# Side-chain swaps in a nanobody against a clostridial DUF4911 protein

A tyrosine in a loop, flanked by helices bearing both greasy and charged side chains, was the landmark of this site. The target was a DUF4911 domain-containing protein from Clostridia, possibly just one domain of it, and the binder was a 125-residue nanobody. Nothing here was made or assayed, so every structure and binding effect is a prediction.

Target sequence: MPDPFCIPVQVSPNHIDVFNKILEAYDNLALVTAVDPGQGRLVVRVTPDTRKDTLKLLQHMPFPVEIME

Starting nanobody: QVQLVESGGGVVQTGDSLMLSCTVSGHTSDIRLMGWFRQTPRKQREFVAAILTRTGSTIYGNSVKGRFTVSRDNAKNMVYLRMNSLKPEDTAVYFCAVFRLFFDPDGSLNPSFYWGQGTQVTVSS

Folding the sequences together gives this model.
């Protein structure tokens, strides 16, 4: 069973740094871990309290973000 | 409400420098990131540069790193993009962007990106 509090995402490698900085701008929302930065694969780790807001943020990014299932 | 006004675009030659400016007005107290994106007709909008308002930390897209510098004037709510060593590949519409964080009274997140109308930069061979 996939962990519902680990959200795997795909972004262009060129957007990893700005993606991380946008997530940092929202104090205590999520932790970002690079799984394969050369391919733009990241995992966004959330809590039950932050999951909804984090998903909303991922959907409003100024560049494509693919949520992987 | 946030309003963004860009200036400084134009037509220049390969190797030239150009500085873009963006004035940010309205509800500016919750802005967490200021920056620049660019768009060519055939490609999706590309990240160029940004600065975090709390720390002053800067980020650059790989194609502009070392050539472009993002900076801001806190007192005037302005963000700048200094573009050096311009190439034909830098030809694009450049958009100023700000990222505003707002939480509702119930604690719900309201992320908002605001964009300028864009300013054309054209780099001739």
């Amino acid at each position: 069973m996939p962990d519902p509090f680990c959200i795997p995402v795909q972004v262009s490698p060129n957007h990893i740094d700005v993606f991380n900085k946008i997530l940092e701008a929202y104090d205590n929302l999520a932790l970002v871990t690079a799984v394969d930065p050369g391919q733009g694969r990241l995992v966004v780790r959330v809590t039950p309290d932050t999951r909804k807001d984090t998903l909303k943020l991922l959907q409003h990014m100024p560049f494509p973000v693919e949520i992987m299932e | 409400q946030v309003q963004l006004v860009e200036s400084g675009g134009g037509v220049v030659q390969t190797g030239d420098s150009l500085m873009l400016s963006c004035t940010v007005s309205g509800h500016t107290s919750d802005i967490r990131l200021m920056g620049w994106f660019r768009q060519t007709p055939r490609k999706q909008r590309e990240f160029v540069a940004a600065i975090l308002t709390r720390t002053g930390s800067t980020i650059y897209g790989n194609s502009v790193k070392g050539r472009f510098t993002v900076s801001r004037d806190n007192a005037k709510n302005m963000v700048y993009l200094r573009m050096n060593s311009l190439k034909p590949e830098d030809t694009a519409v450049y958009f100023c962007a700000v990222f505003r964080l707002f939480f509702d009274p119930d604690g719900s997140l309201n992320p908002s990106f605001y964009w300028g109308q864009g300013t054309q930069v054209t780099v001739s061979s």

Numbering runs sequentially along each chain, not by an antibody scheme. At the outset, the binder's CDR3 lay across target Y26 and L57, CDR1 reached A25, and CDR2 faced K21 and D27. Framework residues covered target H15, V18, P62 and F63. Each step modified the running best, initially this starting design.

## Step 1: F99H

Binder F99, in CDR3, rested against target I22, Y26 and L57. With histidine there, predicted binding was on par with the running best, and the swap was not kept. H99 still leaned on Y26 and hydrogen-bonded to it, but left I22 and L57. The polar contact may have offset the lost hydrophobic ones.

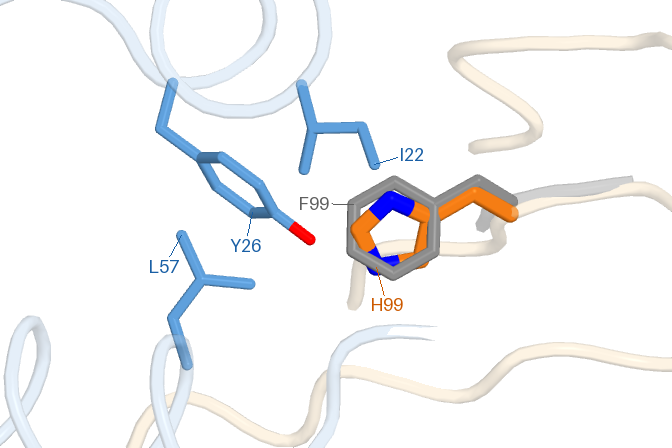
F99H beside target I22, Y26 and L57, with the old side chain gray, the new one orange and target residues blue. Dashes in these pictures mark polar contacts in a single prediction; the text goes by what most predictions agree on, which may be fewer bonds.

## Step 2: R32T/I59W

In CDR1, R32 hydrogen-bonded to the backbone of target A25; in CDR2, I59 lay against target D17, V18 and K21. Predicted affinity declined, and the pair was discarded. The complex could not be modelled reliably. Tryptophan may have crowded the helix, or threonine may have fallen short of A25, but the effects could not be separated.

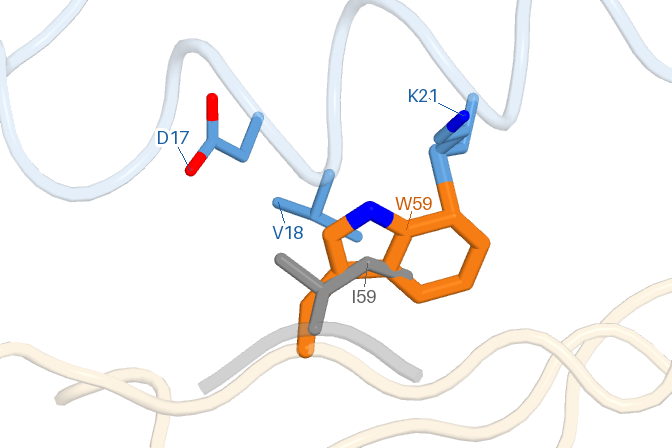
I59W with target D17, V18 and K21.

## Step 3: L101I

CDR3 residue L101 touched target Y26. For binding, isoleucine was predicted to be neutral, so leucine stayed. I101 held the same contact, while framework F47 slipped off target H15. Either aliphatic shape apparently suited the tyrosine ring.

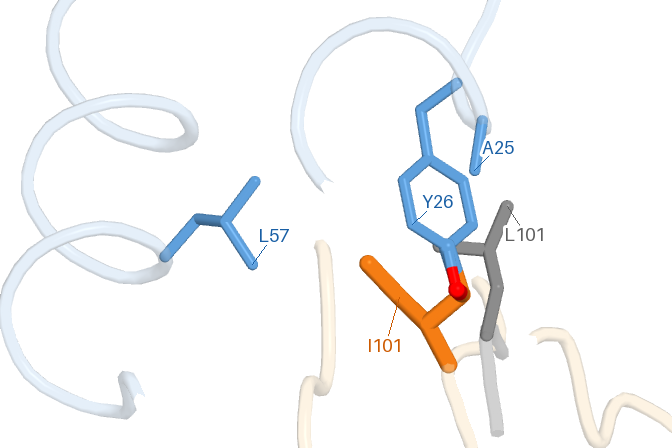
L101I with target A25, Y26 and L57.

## Step 4: R54K

R54, in CDR2, formed a salt bridge with target D27. The lysine variant was expected to bind about as tightly as the running best and was set aside. K54 preserved both the positive charge and the bridge, which probably explained the tie.

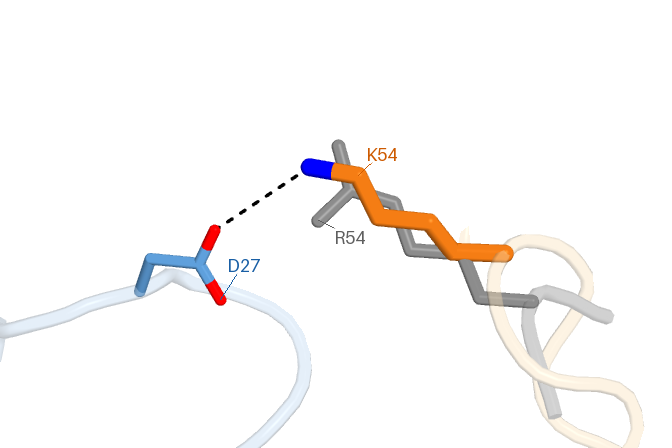
R54K with target D27.

## Step 5: R54H/F113L

These swaps replaced the arginine paired with target D27 and a CDR3 phenylalanine resting on target P62. Computed affinity showed no real departure, and neither was retained. H54 found no lasting partner, while L113 stayed on P62. Binder F47 gained a backbone hydrogen bond to target H15, and F99 reached target H60. The bridge seemed dispensable, although these gains could have masked a cost.

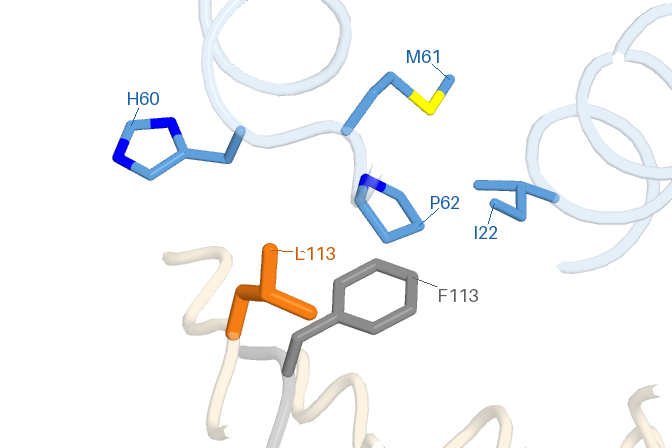
F113L with target I22, H60, M61 and P62.

## Step 6: R54Y/L109K

R54 bridged to target D27, while CDR3 residue L109 lay against target Y26 and D53, with backbone hydrogen bonds to D53 and K56. The pair was neutral for predicted binding and was dropped.

Y54 made no stable contact, but K109 and binder R32 both paired with D27. K109 kept Y26 and the K56 bond while leaving D53. Binder L52 also reached target E24, and S57 bonded to target K21. Other cations had apparently taken over from R54.

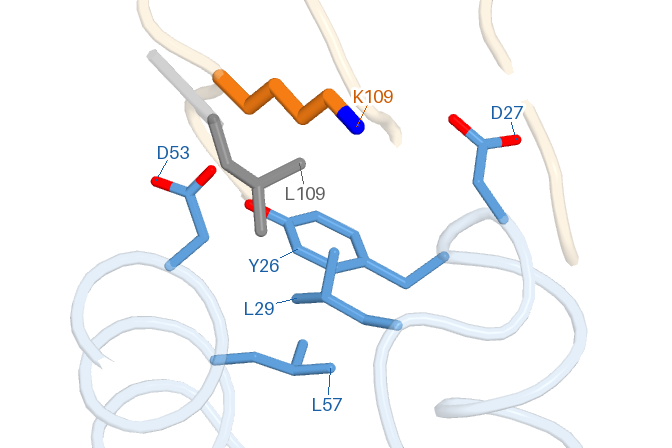
L109K with target Y26, D27, L29, D53 and L57.

## Step 7: F99I/P111L

Within CDR3, F99 met target I22, Y26 and L57, and P111 nestled against target K56, L57 and H60. The variant was predicted to bind more loosely and was rejected. No trustworthy binding arrangement emerged. Since position 99 had tolerated histidine, suspicion fell on losing the proline, whose ring may have shaped the loop, though P111L was not tried alone.

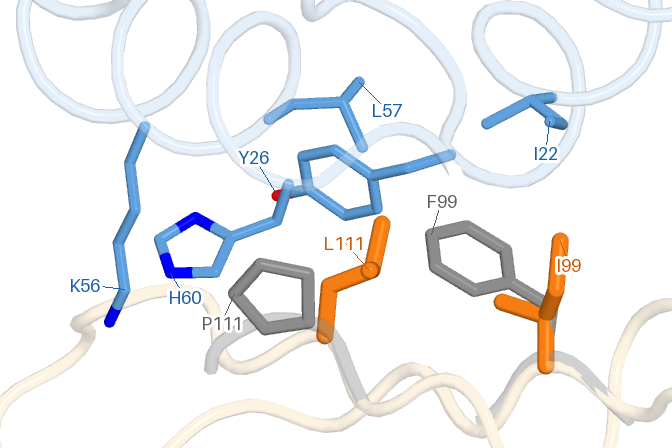
F99I/P111L with target I22, Y26, K56, L57 and H60.

## Step 8: F99V

Valine replaced the ring lying against target I22, Y26 and L57. Modelled affinity was essentially unchanged, and F99 remained. V99 touched only Y26, but binder F113 picked up L57, perhaps compensating. Framework N62 lost its backbone hydrogen bond to target N14. Position 99 seemed not to require an aromatic ring.

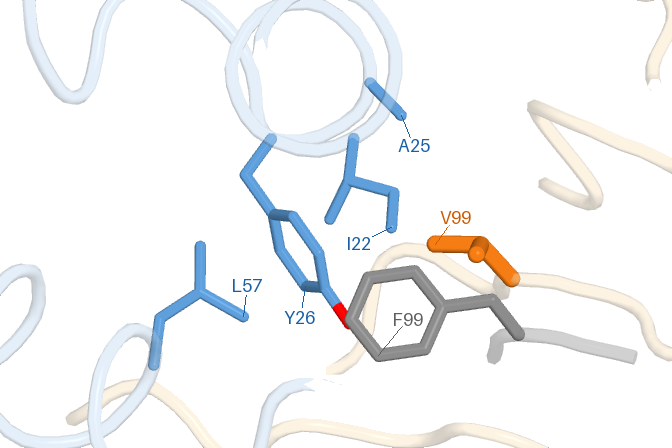
F99V with target I22, A25, Y26 and L57.

## Step 9: N110W

N110, in CDR3, only grazed target K56. Tryptophan was predicted to neither help nor harm binding and was not adopted. W110 had no persistent contact, though binder S57 gained a hydrogen bond to target K21. The added bulk probably pointed away from the interface.

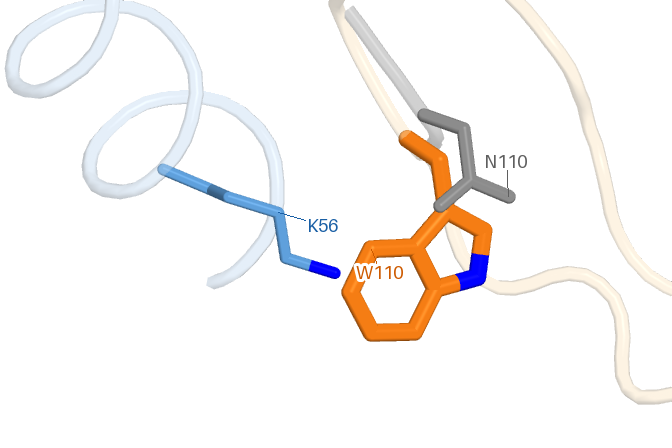
N110W with target K56.

## Step 10: R32Q

R32 donated a hydrogen bond to the backbone of target A25. With glutamine, the binder was predicted to be tighter, and it became the running best.

Q32 settled against A25 without that bond. Binder L101 gained a backbone hydrogen bond to target Y26, while L109 lost its own to target D53. The shorter side chain may have let the loops sit more comfortably around A25 and Y26.

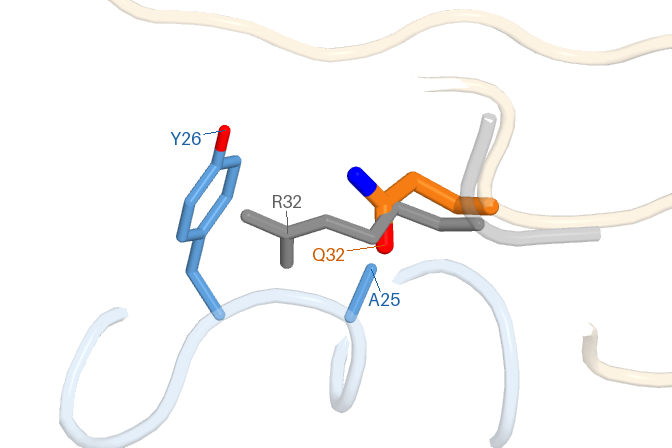
R32Q with target A25 and Y26.

## Step 11: L33V/F113H

CDR1 residue L33 brushed target V18 and I22, and F113 now lay against target I22 and P62. Predicted affinity fell steeply, and both swaps were discarded.

V33 merely skimmed I22. H113 kept P62 and bonded to the backbone of target H60, but left I22. The binder lost the N62 bond to N14, the L101 bond to Y26 and the F103 contact with Y26, while Q32 reached Y26, R54 bridged to D27 and F99 met P62. Thinner hydrophobic cover around I22 was a plausible cause, with either swap potentially responsible.

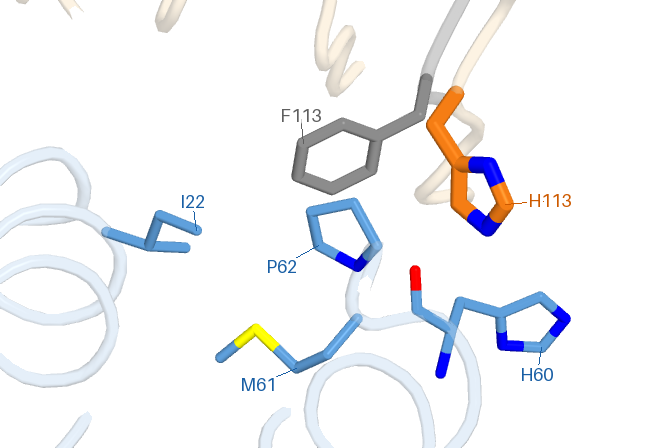
F113H with target I22, H60, M61 and P62.

## Step 12: F99E/L101R

F99 touched target I22 and L57, while L101 leaned on target Y26 and made a backbone hydrogen bond to it. The pair was detrimental to predicted binding and was not kept.

Both new side chains met Y26, with E99 hydrogen-bonding to it and R101 to the A25 backbone. Binder F103 left Y26, while Q32 bonded to it, L33 reached I22 and L109 regained its D53 bond. Burying charges on this largely nonpolar patch probably cost more than the new bonds repaid.

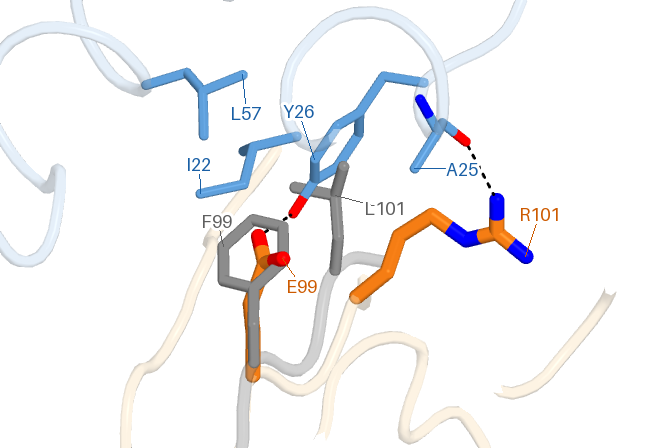
F99E/L101R with target I22, A25, Y26 and L57.

## Step 13: F103R/S108E

In CDR3, F103 rested on target Y26, and S108 scarcely reached target D53. The variant was expected to bind more tightly and became the running best, carrying R32Q with it.

R103 kept the Y26 contact and added a salt bridge to D53. E108 bridged to target K52 and K56. Matching the charges along this helix was the likely benefit, though neither swap could be credited separately.

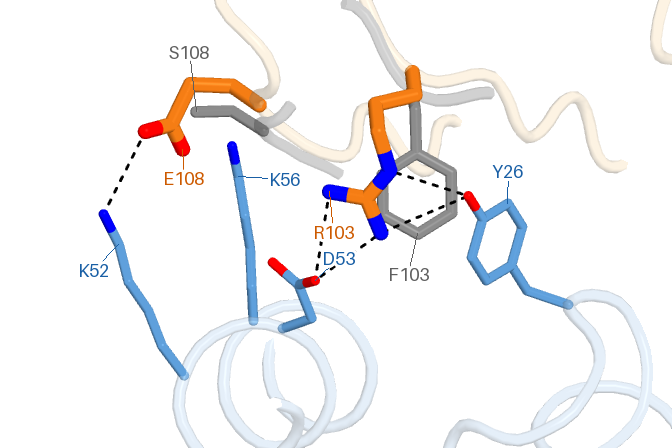
F103R/S108E with target Y26, K52, D53 and K56.

## Step 14: L101F/E108A

L101 lay against target A25 and Y26, and E108 paired with target K52 and K56. Computed affinity dropped, so the running best stood.

F101 touched Y26 and made a backbone hydrogen bond to it, but left A25. A108 held no steady contact. Binder Q32 bonded to Y26, and F113 came off target I22. Either an ill-fitting ring or the missing bridges could have accounted for the decline.

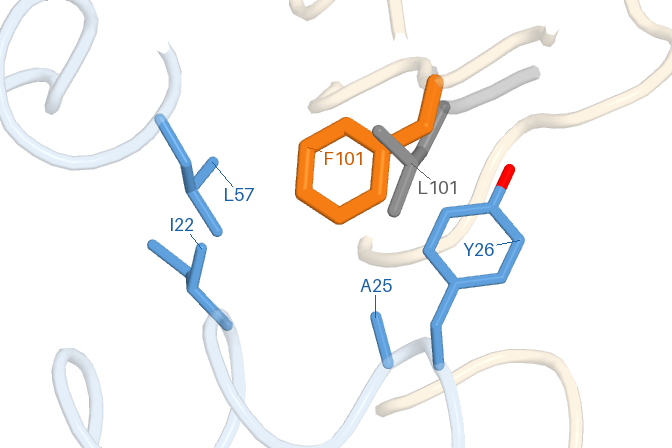
L101F with target I22, A25, Y26 and L57.

## Step 15: L52P/E108G

L52, in CDR2, leaned on target K21, while E108 bridged to target K52 and K56. For binding, the pair was predicted to be neutral, and it was set aside.

P52 still touched K21, and G108 had no stable partner. Unless proline or a more flexible CDR3 compensated, the E108 bridges contributed little. That cast more suspicion on L101F in the previous step.

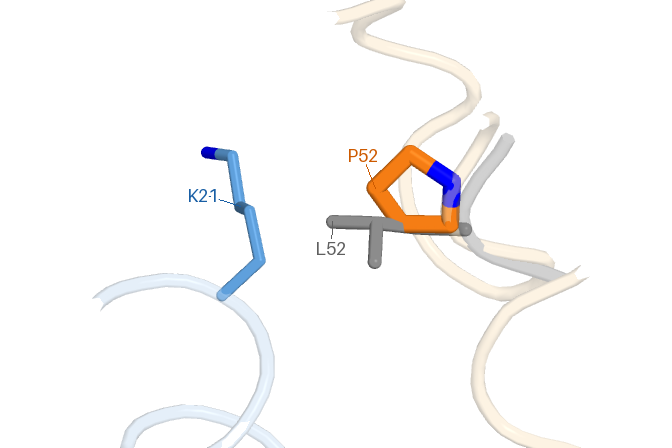
L52P with target K21.

## Step 16: L101F/L109S

L101 covered target A25 and Y26; L109 lay on target Y26 and D53, with a backbone hydrogen bond to K56. The modelled binder was looser than the running best and was rejected.

F101 again touched Y26 but not A25. S109 stayed against D53, hydrogen-bonded to it and kept the K56 bond, but left Y26. Binder N62 lost its bond to target N14. Poorer nonpolar fit around the tyrosine was a reasonable inference, although the swaps were confounded.

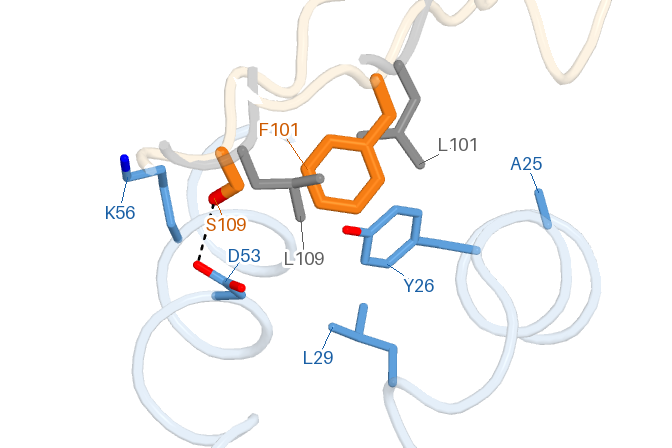
L101F/L109S with target A25, Y26, L29, D53 and K56.

## Step 17: F113P

F113 spanned target I22 and P62. Proline lowered predicted affinity, and phenylalanine was retained.

P113 touched P62 alone. Binder L33 reached I22, F37 met F63 and F99 met P62, while Q32 left A25. Proline may have been too short for the hydrophobic space, or may have distorted the backbone. Both readings fit the earlier tolerance of leucine.

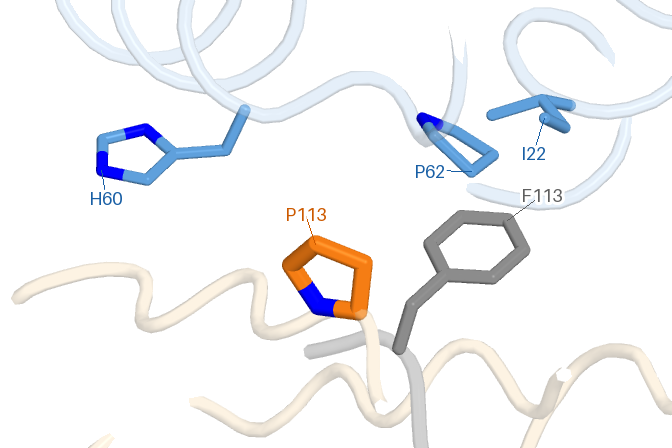
F113P with target I22, H60 and P62.

## Step 18: Q32K/L52D

Q32 rested against target A25, and L52 against target K21. The pair was beneficial for predicted binding and became the running best.

K32 kept the A25 contact, and D52 formed a salt bridge with K21. Binder S57 also hydrogen-bonded to K21, L33 lay against it, and F99 reached A25. Giving the lysine a countercharge alongside nonpolar neighbors was a plausible reason, but Q32K may have contributed too.

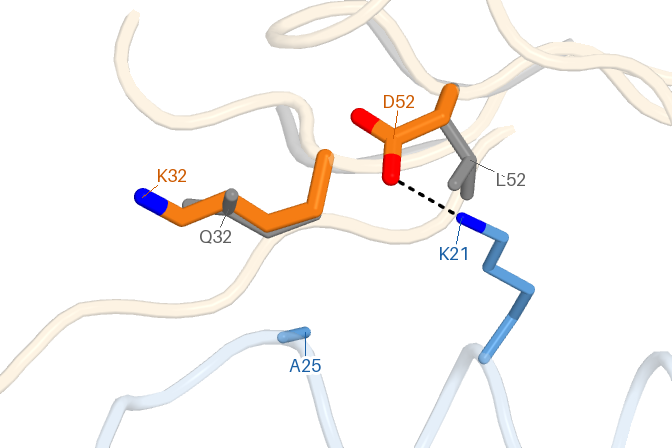
Q32K/L52D with target K21 and A25.

## The resulting design

The overall best came from step 18 and carried R32K/L52D/F103R/S108E relative to the start. It was predicted to bind far better than the starting nanobody, with a confidently modelled interface.

Final nanobody: QVQLVESGGGVVQTGDSLMLSCTVSGHTSDIKLMGWFRQTPRKQREFVAAIDTRTGSTIYGNSVKGRFTVSRDNAKNMVYLRMNSLKPEDTAVYFCAVFRLFRDPDGELNPSFYWGQGTQVTVSS

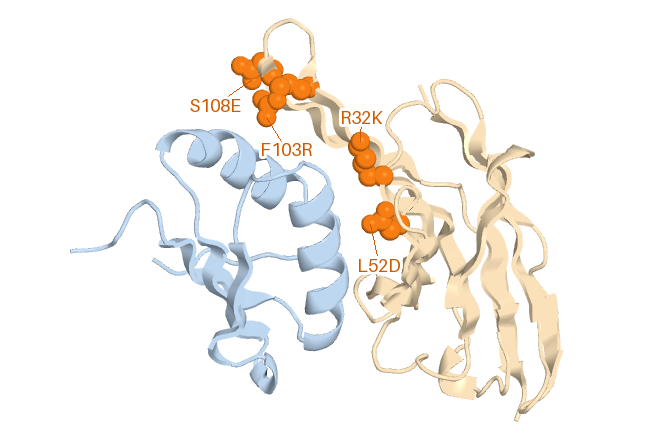
The whole final complex, with the target pale blue, the binder pale orange and side chains that differ from the start as orange spheres.

## What this target wants

The predictions favored a nonpolar center over target I22, A25, Y26, L57 and P62. On the binder, that meant leucine or isoleucine at 101 and a sizeable hydrophobic residue at 113, supported by L33, L109 and P111. Position 99 accepted phenylalanine, histidine or valine. I59 and framework F47 covered the helix around target V18, while F37 and W115 lay on P62.

Around that center, the predictions favored complementary charges: binder D52 opposite target K21, R103 against Y26 and D53, and E108 near K52 and K56. All arrived in paired swaps, and E108 looked replaceable. At 32, the favored designs had glutamine or lysine against A25. The bridge from position 54 to target D27 seemed optional, and bulk at 110 added nothing.

The clearest single swap to avoid was F113P, while L33V/F113H gave the steepest predicted loss. Charges at 99 and 101 together, phenylalanine at 101, L109S, R32T/I59W and F99I/P111L were also disfavored, though only in combination. New hydrogen bonds did not rescue predicted binding in variants that gave up nonpolar cover at the center.